Minibinder edits against Escherichia coli YcjD

A tryptophan on a strand of the target, the uncharacterized Escherichia coli protein YcjD, marked the site examined here, with helices and loops on either side. All structures and outcomes below were computed, so each verdict reflects a predicted interface score and not a measured affinity.

Target sequence, possibly one domain of the protein: MIDKIKSNARDLRRNLTLQERKLWRYLRSRRFSDFKFRRQHPVGSYILDFACCSARVVVELDGGQHDLAVAYDSRRTSWLESQGWTVLRFWNNEIDCNEETVLENILQELNRRSPSP

Starting minibinder, 89 residues: MKALEKIVKELEKQAKKESGINKAILEEIVHRIKQILRFDNPKHKVGHLKGLLMFVRQLQKNKGLKFSKDMKKLLKKLEKIMIKVIKEH

Modelled complex:
Amino acid sequence: MIDKIKSNARDLRRNLTLQERKLWRYLRSRRFSDFKFRRQHPVGSYILDFACCSARVVVELDGGQHDLAVAYDSRRTSWLESQGWTVLRFWNNEIDCNEETVLENILQELNRRSPSP
Amino acid sequence: MKALEKIVKELEKQAKKESGINKAILEEIVHRIKQILRFDNPKHKVGHLKGLLMFVRQLQKNKGLKFSKDMKKLLKKLEKIMIKVIKEH
Repeated sequence: MIDKIKSNARDLRRNLTLQERKLWRYLRSRRFSDFKFRRQHPVGSYILDFACCSARVVVELDGGQHDLAVAYDSRRTSWLESQGWTVLRFWNNEIDCNEETVLENILQELNRRSPSP
Repeated sequence: MKALEKIVKELEKQAKKESGINKAILEEIVHRIKQILRFDNPKHKVGHLKGLLMFVRQLQKNKGLKFSKDMKKLLKKLEKIMIKVIKEH
């Protein structure tokens, strides 16, 4: 089913919002050059929005109450944390209104998982 | 921030009493508060709290969601705590 869904949706690019595209651009920038992020990275039965495998940090964007039907899955978060992942979630409008705060939070967590010299 | 730490425990206890989407909502709020508390810079904590405050307010206005009496009371308490913390900074 995942392959069928990906095939049907690839021309629409529906799983990347404008905010997700903006965040991805930052995660590839010089500011995050010490950390390699991957998009749509599979771990177990889950697909992670943005994953830094070396630091085991996940960053996910959320549409808020407009995405409640997508279901907040506490089992997903609990399972990822049991596997050593730190899950950071931000709302899409935080990228638009509080981007520096979001980026600093992500960088701080990455640095905690890879302590500075 | 001590008030946020205390209300996390109340939210966790209420989540154990809830099911379905209401349980998931409370667990997400707990996750977001714990994430905010991990950030070192107080000014950036306030920025994230403003986002959480908007989310909680929108939940309470969402007519498609039905919360138990205890959950409604707890969401209002959380809203008041966040407003106070934001004003203090």

The binder met the target with its second and third helices and the loop between them. On helix 2, Glu28 and Arg32 formed salt bridges with target Arg89 and Asp62, while His31 and Gln35 hydrogen-bonded to the backbone of a target strand. Binder Arg38, Phe39 and Asp40 lay along the target helix bearing Asn105, Gln108, Glu109 and Arg112. On helix 3, Leu52 and Phe55 rested against the tryptophan, target Trp91. Each variant was made from, and compared with, the best design so far, called the parent sequence.

1. Ala24 to Gly with Gly47 to Ser scored about level with the parent sequence, and neither edit was kept. Without its methyl group, position 24 on helix 2 only grazed target Tyr72. Ser47 on helix 3 gained a hydrogen bond to target Glu94 and contact with Asn98. A small loss and a small gain may have cancelled, or both may have mattered little.

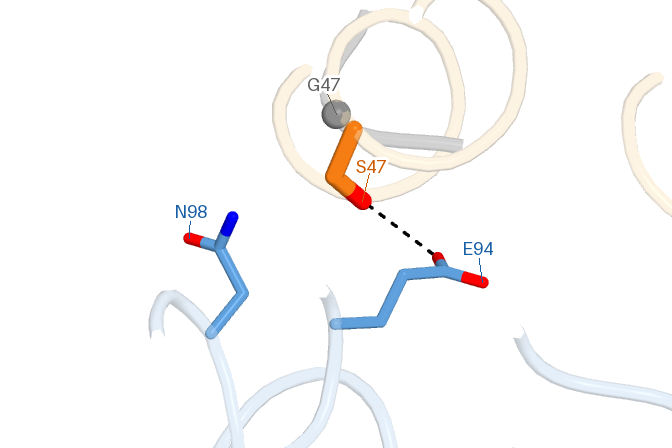
Gly47 to Ser near target Glu94 and Asn98, with the old binder laid onto the new pose; close-ups show the old side chain gray, the new one orange and target residues blue. The close-ups each come from a single predicted structure, whose polar contacts are dashed; the discussion ignores those that don't recur across predictions.

2. Phe39 to Tyr with Phe55 to Tyr was computed to be unfavorable. Both edits added a hydroxyl to a ring. In the loop, Tyr39 still lay against target Asn105. Tyr55 kept target Trp91 but exchanged Gly64 and Tyr72 for Gln65, which binder Gln58 no longer reached. The lost aromatic contact with Tyr72 was a plausible cost, although the edits were not separated.

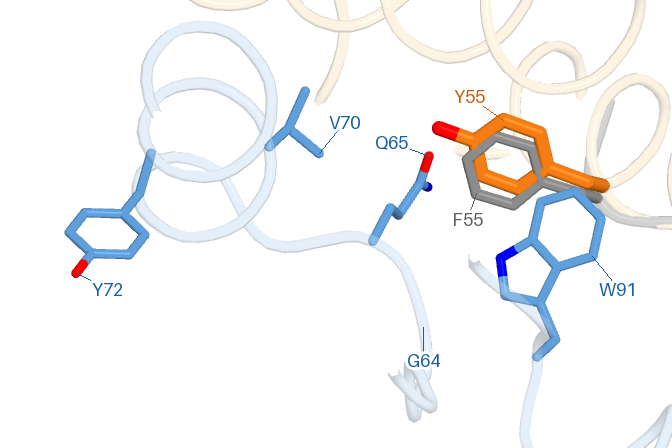
Phe55 to Tyr among target Gly64, Gln65, Val70, Tyr72 and Trp91.

3. Arg38 to Glu with Gln58 to His scored far below the parent sequence. Arg38, at the end of helix 2, had formed a salt bridge with target Glu109, and Gln58 on helix 3 had touched target Gln65. The variant could not be placed reliably, so its contacts were unknown. Repulsion between the new carboxylate and Glu109 was one possible cause.

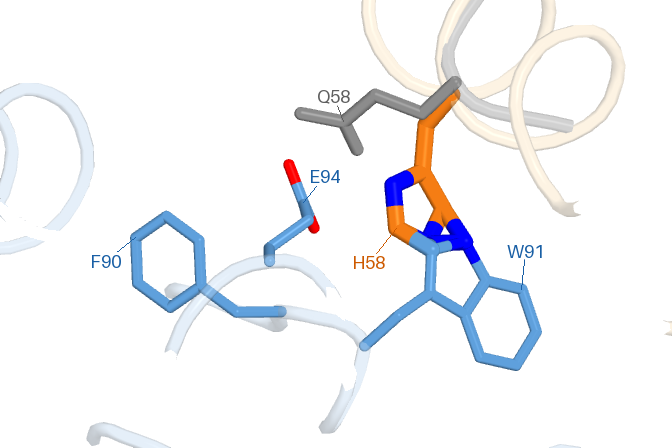
Gln58 to His with target Phe90, Trp91 and Glu94, the old binder overlaid on the new pose.

4. Asp40 to His with Leu52 to Ile was inferior by the score. His40 stayed against target Gln108 but lost the backbone hydrogen bond to it and the salt bridge with target Arg112. Ile52 touched target Trp91 as leucine had. Removing the loop's negative charge with little in return may have hurt, as may placing a β-branched residue in helix 3.

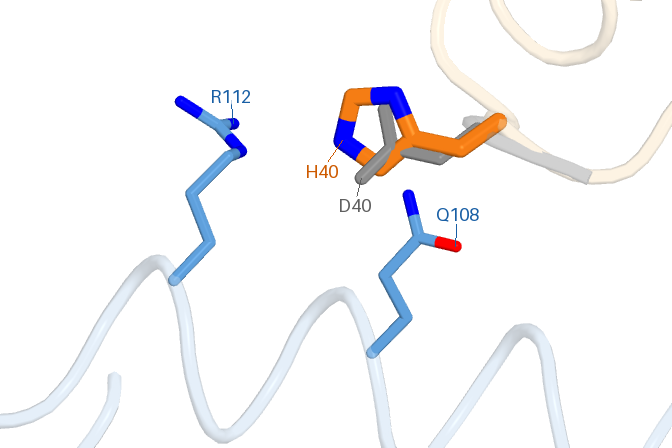
Asp40 to His beside target Gln108 and Arg112.

5. Arg38 to Lys with His48 to Ala was predicted to be severely damaging. Lys38 reproduced the arginine's contacts, including the salt bridge with target Glu109. His48 on helix 3 had packed against target Phe90 and Thr101 and hydrogen-bonded to Glu94 and Asn105, whereas alanine hardly reached the surface. That was the more visible loss in this parent sequence, but a cost from lysine could not be excluded.

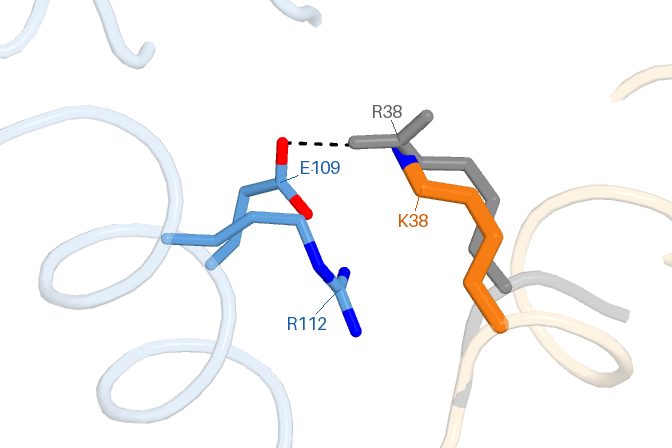
Arg38 to Lys beside target Glu109 and Arg112.

6. Phe39 to Lys with His44 to Gln was expected to give a much weaker binder. Phe39 had rested on target Asn105, and His44, early in helix 3, on target Thr101. No dependable pose emerged for the variant. Replacing both rings with flexible polar chains may have removed packing along that target helix, though there were no new contacts to check this against.

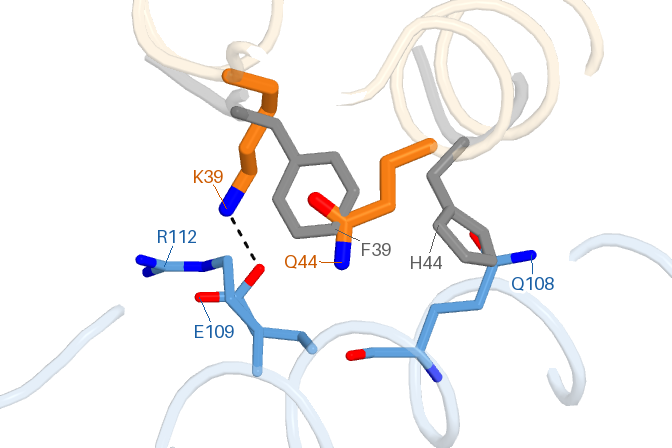
His44 to Gln and Phe39 to Lys with target Gln108, Glu109 and Arg112, the old binder overlaid on the new pose.

7. His31 to Phe with Asp40 to Glu was predicted to be tolerated, with no clear gain, and was not kept. Phe31 gave up the hydrogen bond to the backbone of target Val87 but spread across Thr77, Val87 and Arg89. Glu40 lost the salt bridge with target Arg112 and only brushed Gln108. The pose shifted, bringing binder Ile21 against target Asp67 and Ala71, so new packing may have offset the polar losses.

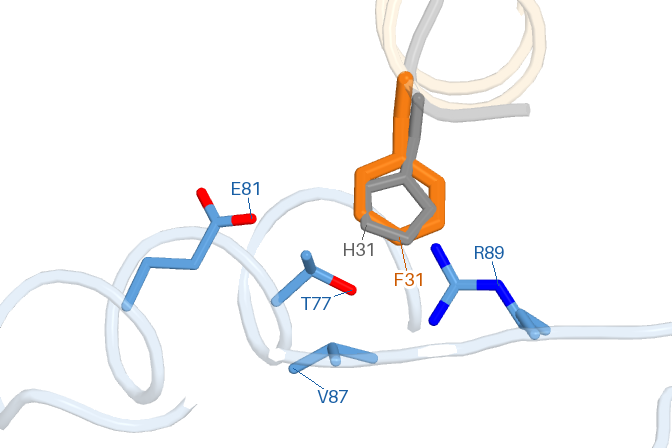
His31 to Phe among target Thr77, Glu81, Val87 and Arg89.

8. Arg38 to Gln with Met54 to Trp scored below the parent sequence. Met54 on helix 3 had made no steady contact, and the larger tryptophan reached target Gly64, Trp91 and Asn93. However, the neutral Gln38 lost its hold on the target, and in the shifted pose binder Glu27 left target Ser74. The added packing apparently did not make up for these losses, and its bulk may have contributed to the shift.

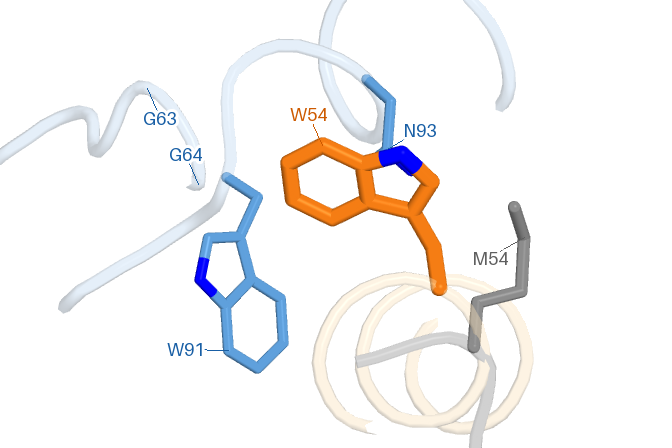
Met54 to Trp near target Gly63, Gly64, Trp91 and Asn93.

9. Asn41 to Lys with Gly51 to Phe was superior by the score and became the parent sequence. Gly51 on helix 3 had scarcely touched target Trp91, whereas the phenyl ring covered Trp91, Asn93, Glu94, Cys97 and Asn98. In the loop, Lys41 formed a salt bridge with target Glu104, where asparagine had had no steady partner. Filling the space beside Trp91 probably helped, although the gain belonged to the pair.

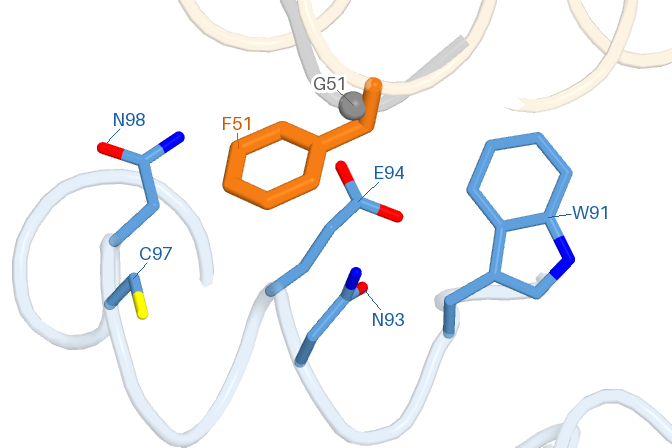
Gly51 to Phe among target Trp91, Asn93, Glu94, Cys97 and Asn98.

10. Asp40 to Glu with His44 to Asn was computed to be unfavorable. Asn44 preserved the hydrogen bonds that histidine now made to target Glu104 and Asn105. Glu40 held on to target Gln108 but, as in variant 7, made no salt bridge with Arg112. The extra methylene may have put the carboxylate out of position, suggesting that length mattered here as well as charge.

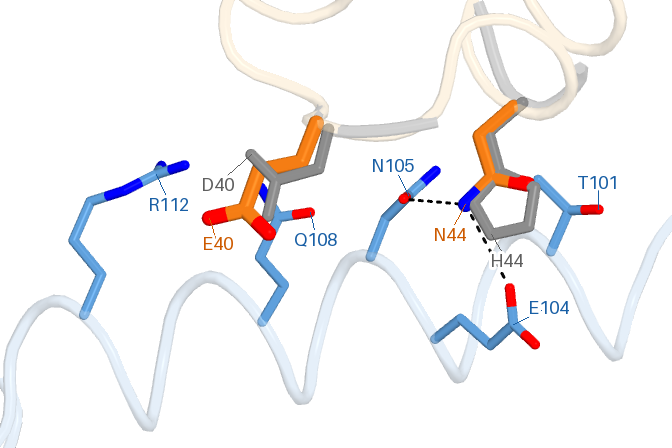
His44 to Asn and Asp40 to Glu along target Thr101, Glu104, Asn105, Gln108 and Arg112.

11. Gly47 to Ser with His48 to Ser scored slightly above the parent sequence, and both edits were carried forward. Ser47 hydrogen-bonded to target Asn98, and binder Arg32 gained a salt bridge with target Glu94. Ser48 surrendered the histidine's packing and hydrogen bonds, much as alanine had in variant 5. Those contacts were therefore dispensable here, perhaps because Ser47 and Phe51 now engaged the same region.

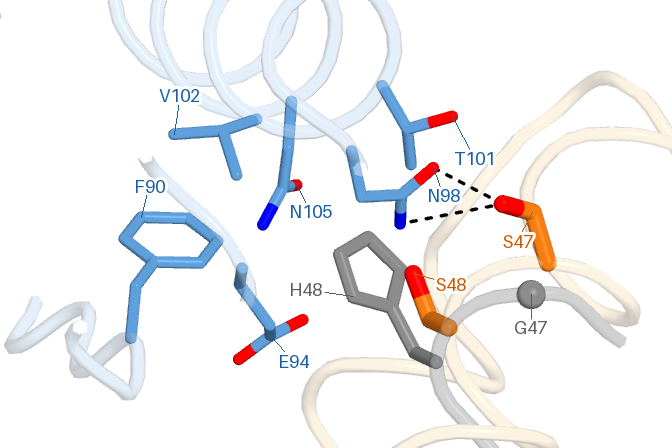
His48 to Ser and Gly47 to Ser near target Phe90, Glu94, Asn98, Thr101 and Asn105.

12. Ser48 to His with Phe55 to Tyr left the score essentially unchanged, so the parent sequence stood. His48 recovered its contacts with target Phe90, Glu94, Thr101 and Asn105. Unlike in variant 2, Tyr55 stayed against target Tyr72, and it also hydrogen-bonded to that residue. The added contacts did not explain the flat result, although polar groups generally pay for shedding water when they enter an interface.

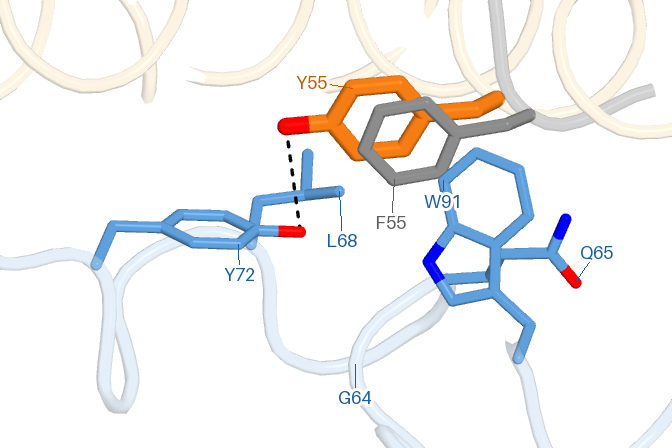
Phe55 to Tyr among target Gly64, Gln65, Leu68, Tyr72 and Trp91.

13. Glu28 to Ile with His31 to Tyr was slightly inferior by the score. Ile28 kept contact with target Tyr72 and removed a like-charge approach to Asp62, but it could not pair with Arg89. Binder Arg32 also lost its salt bridge with target Asp62. Tyr31 retained the bond to the backbone of target Val87 and added packing against Thr77 and Arg89, which may have softened the loss.

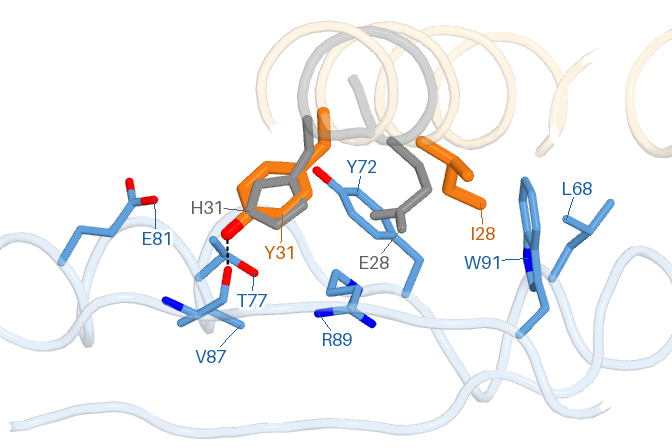
His31 to Tyr and Glu28 to Ile near target Tyr72, Thr77, Val87 and Arg89.

14. Glu28 to Met with Ser47 to Thr was expected to give a weaker binder. Methionine, like isoleucine, touched target Tyr72, and the helix 2 salt bridges with target Arg89 and Asp62 again disappeared. Thr47 had a hydroxyl too, yet it only skimmed target Asn98 and Thr101, without serine's hydrogen bond. Either loss could have contributed.

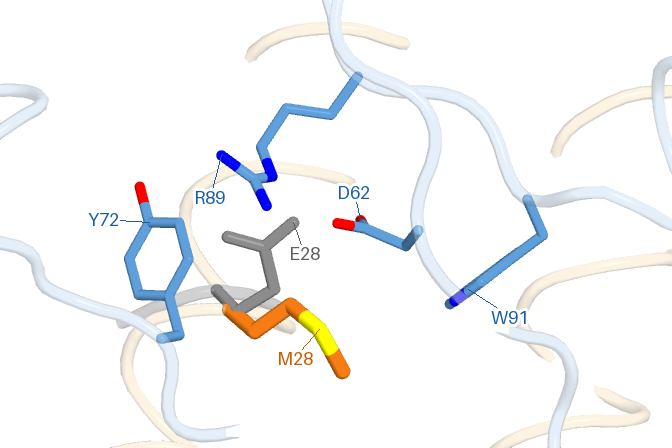
Glu28 to Met among target Asp62, Tyr72, Arg89 and Trp91.

15. Ser47 to Gln with Phe51 to Met was predicted to be damaging. The longer Gln47 lay against target Thr101 instead of bonding to Asn98. Met51 reached most of the patch beside target Trp91 but missed Cys97. A flexible chain may have filled this space less well than a flat ring, though its effect could not be separated from the lost hydrogen bond.

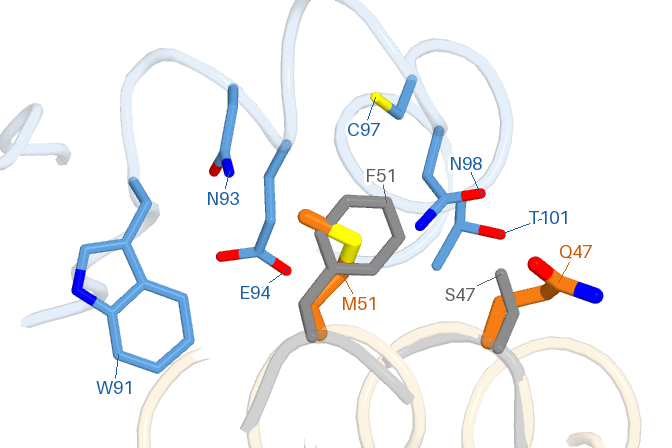
Phe51 to Met and Ser47 to Gln near target Trp91, Asn93, Glu94, Cys97, Asn98 and Thr101.

16. His44 to Asn with Phe55 to Arg scored on a par with the parent sequence and was not adopted. Asn44 stayed on target Thr101 and hydrogen-bonded to Glu104 and Asn105. Arg55 left target Leu68 and Tyr72 but bonded to the backbone of Gly64 and remained against Trp91, a suitable neighbor for a flat, cationic group. These bonds may have balanced the loss of the salt bridges with target Arg89 and Asp62.

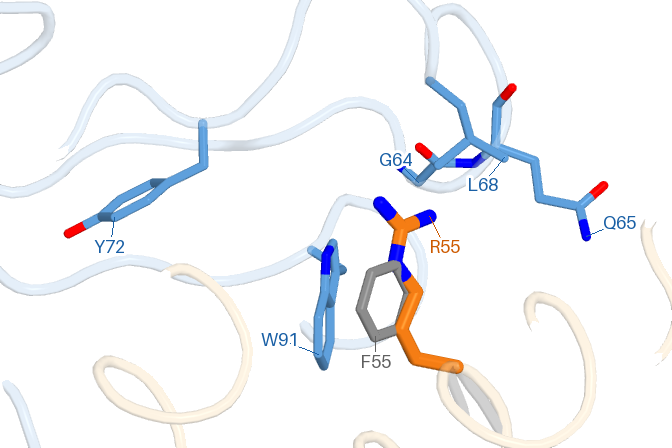
Phe55 to Arg among target Gly64, Gln65, Leu68, Tyr72 and Trp91.

17. Ala24 to Gly with Phe39 to Tyr was computed to be slightly favorable and became the parent sequence. Gly24 had little contact with target Tyr72, and Tyr39 kept target Asn105 while leaving Thr101, so the edited residues' own contacts did not explain the gain. Small adjustments nearby may have helped, as binder Arg38 settled against target Arg112, and binder His44 and Ser47 gained hydrogen bonds to target Asn105 and Thr101, respectively.

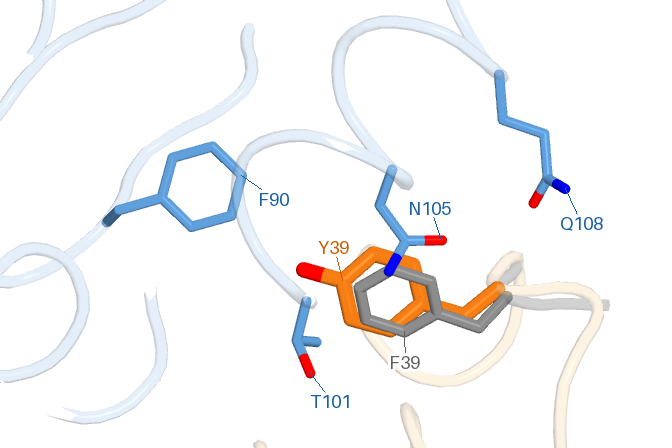
Phe39 to Tyr near target Phe90, Thr101, Asn105 and Gln108.

18. His31 to Glu with His44 to Tyr scored below the parent sequence. Glu31 left the backbone of target Val87 for hydrogen bonds to Tyr72 and Thr77 and a salt bridge with Arg89. Binder Glu28 lost its own bridge to that arginine, suggesting competition between the acids, and binder Arg32 lost its bridge to target Asp62. Tyr44 preserved the packing on target Thr101 and Glu104 but not the hydrogen bond to Asn105.

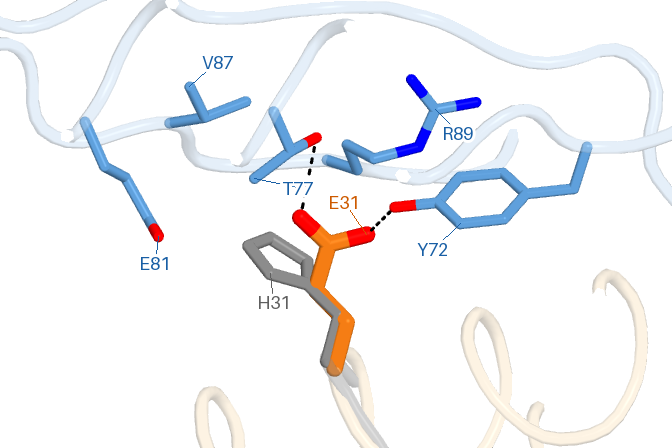
His31 to Glu among target Tyr72, Thr77, Glu81, Val87 and Arg89.

19. Phe51 to Lys with Gln58 to Leu was far inferior by the score. Lys51 still touched target Trp91, Asn93 and Glu94 but not Cys97 or Asn98, and it formed no salt bridge with Glu94. Binder Ser47 lost its bond to target Asn98. Leu58 gained contact with target Leu68, while binder Phe55 left target Tyr72. An unpaired charge in place of the ring was a likely cost, although Leu58 may have shared the blame.

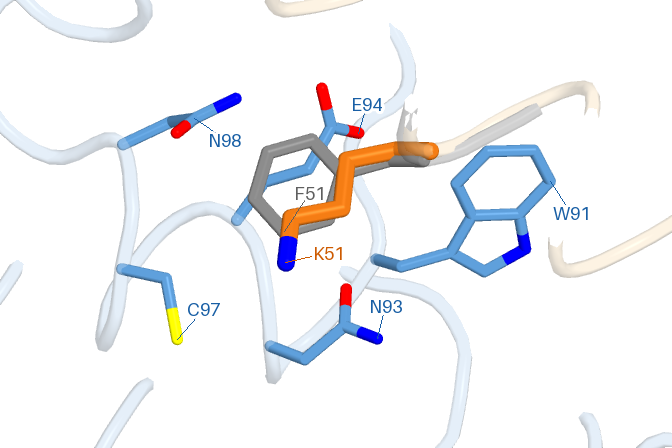
Phe51 to Lys among target Trp91, Asn93, Glu94, Cys97 and Asn98.

The best design overall was variant 17, which scored far above the starting design and had a confidently predicted interface. It carried Ala24 to Gly, Phe39 to Tyr, Asn41 to Lys, Gly47 to Ser, His48 to Ser and Gly51 to Phe.

Final sequence: MKALEKIVKELEKQAKKESGINKGILEEIVHRIKQILRYDKPKHKVSSLKFLLMFVRQLQKNKGLKFSKDMKKLLKKLEKIMIKVIKEH

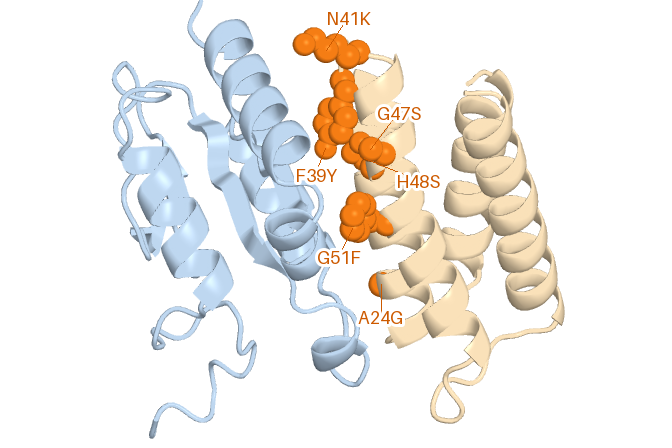
The whole final complex, with the target pale blue, the binder pale orange and the side chains that differ from the start as orange spheres.

The predictions favored a binder that covered target Trp91 with large side chains from helix 3. Phenylalanine suited position 51, where variants carrying glycine, methionine or lysine scored lower, and it sat beside Leu52 and Phe55. Position 55 was more permissive, with tyrosine and arginine each tolerated in one pairing. At position 47 the predictions favored a small serine able to hydrogen-bond to target Asn98, and with Ser47 and Phe51 present, position 48 could be small as well. Because all edits came in pairs, these preferences remained inferences.

Around that center, the predictions favored matched polar groups. On helix 2 these were Glu28 opposite target Arg89, Arg32 opposite Asp62 and Arg38 opposite Glu109, with a ring at position 31 and Gln35 along the target strand. In and after the loop, they were the short acid Asp40 opposite target Arg112 and a hydrogen-bonding histidine or asparagine at position 44, alongside an aromatic residue at 39. The salt bridge from binder Lys41 did not persist in the final design. The changes to avoid, as judged by the lower-scoring variants, were lysine at 39 or 51, replacement of Arg38, a hydrophobic residue at 28, and a second acid at 31 competing for target Arg89.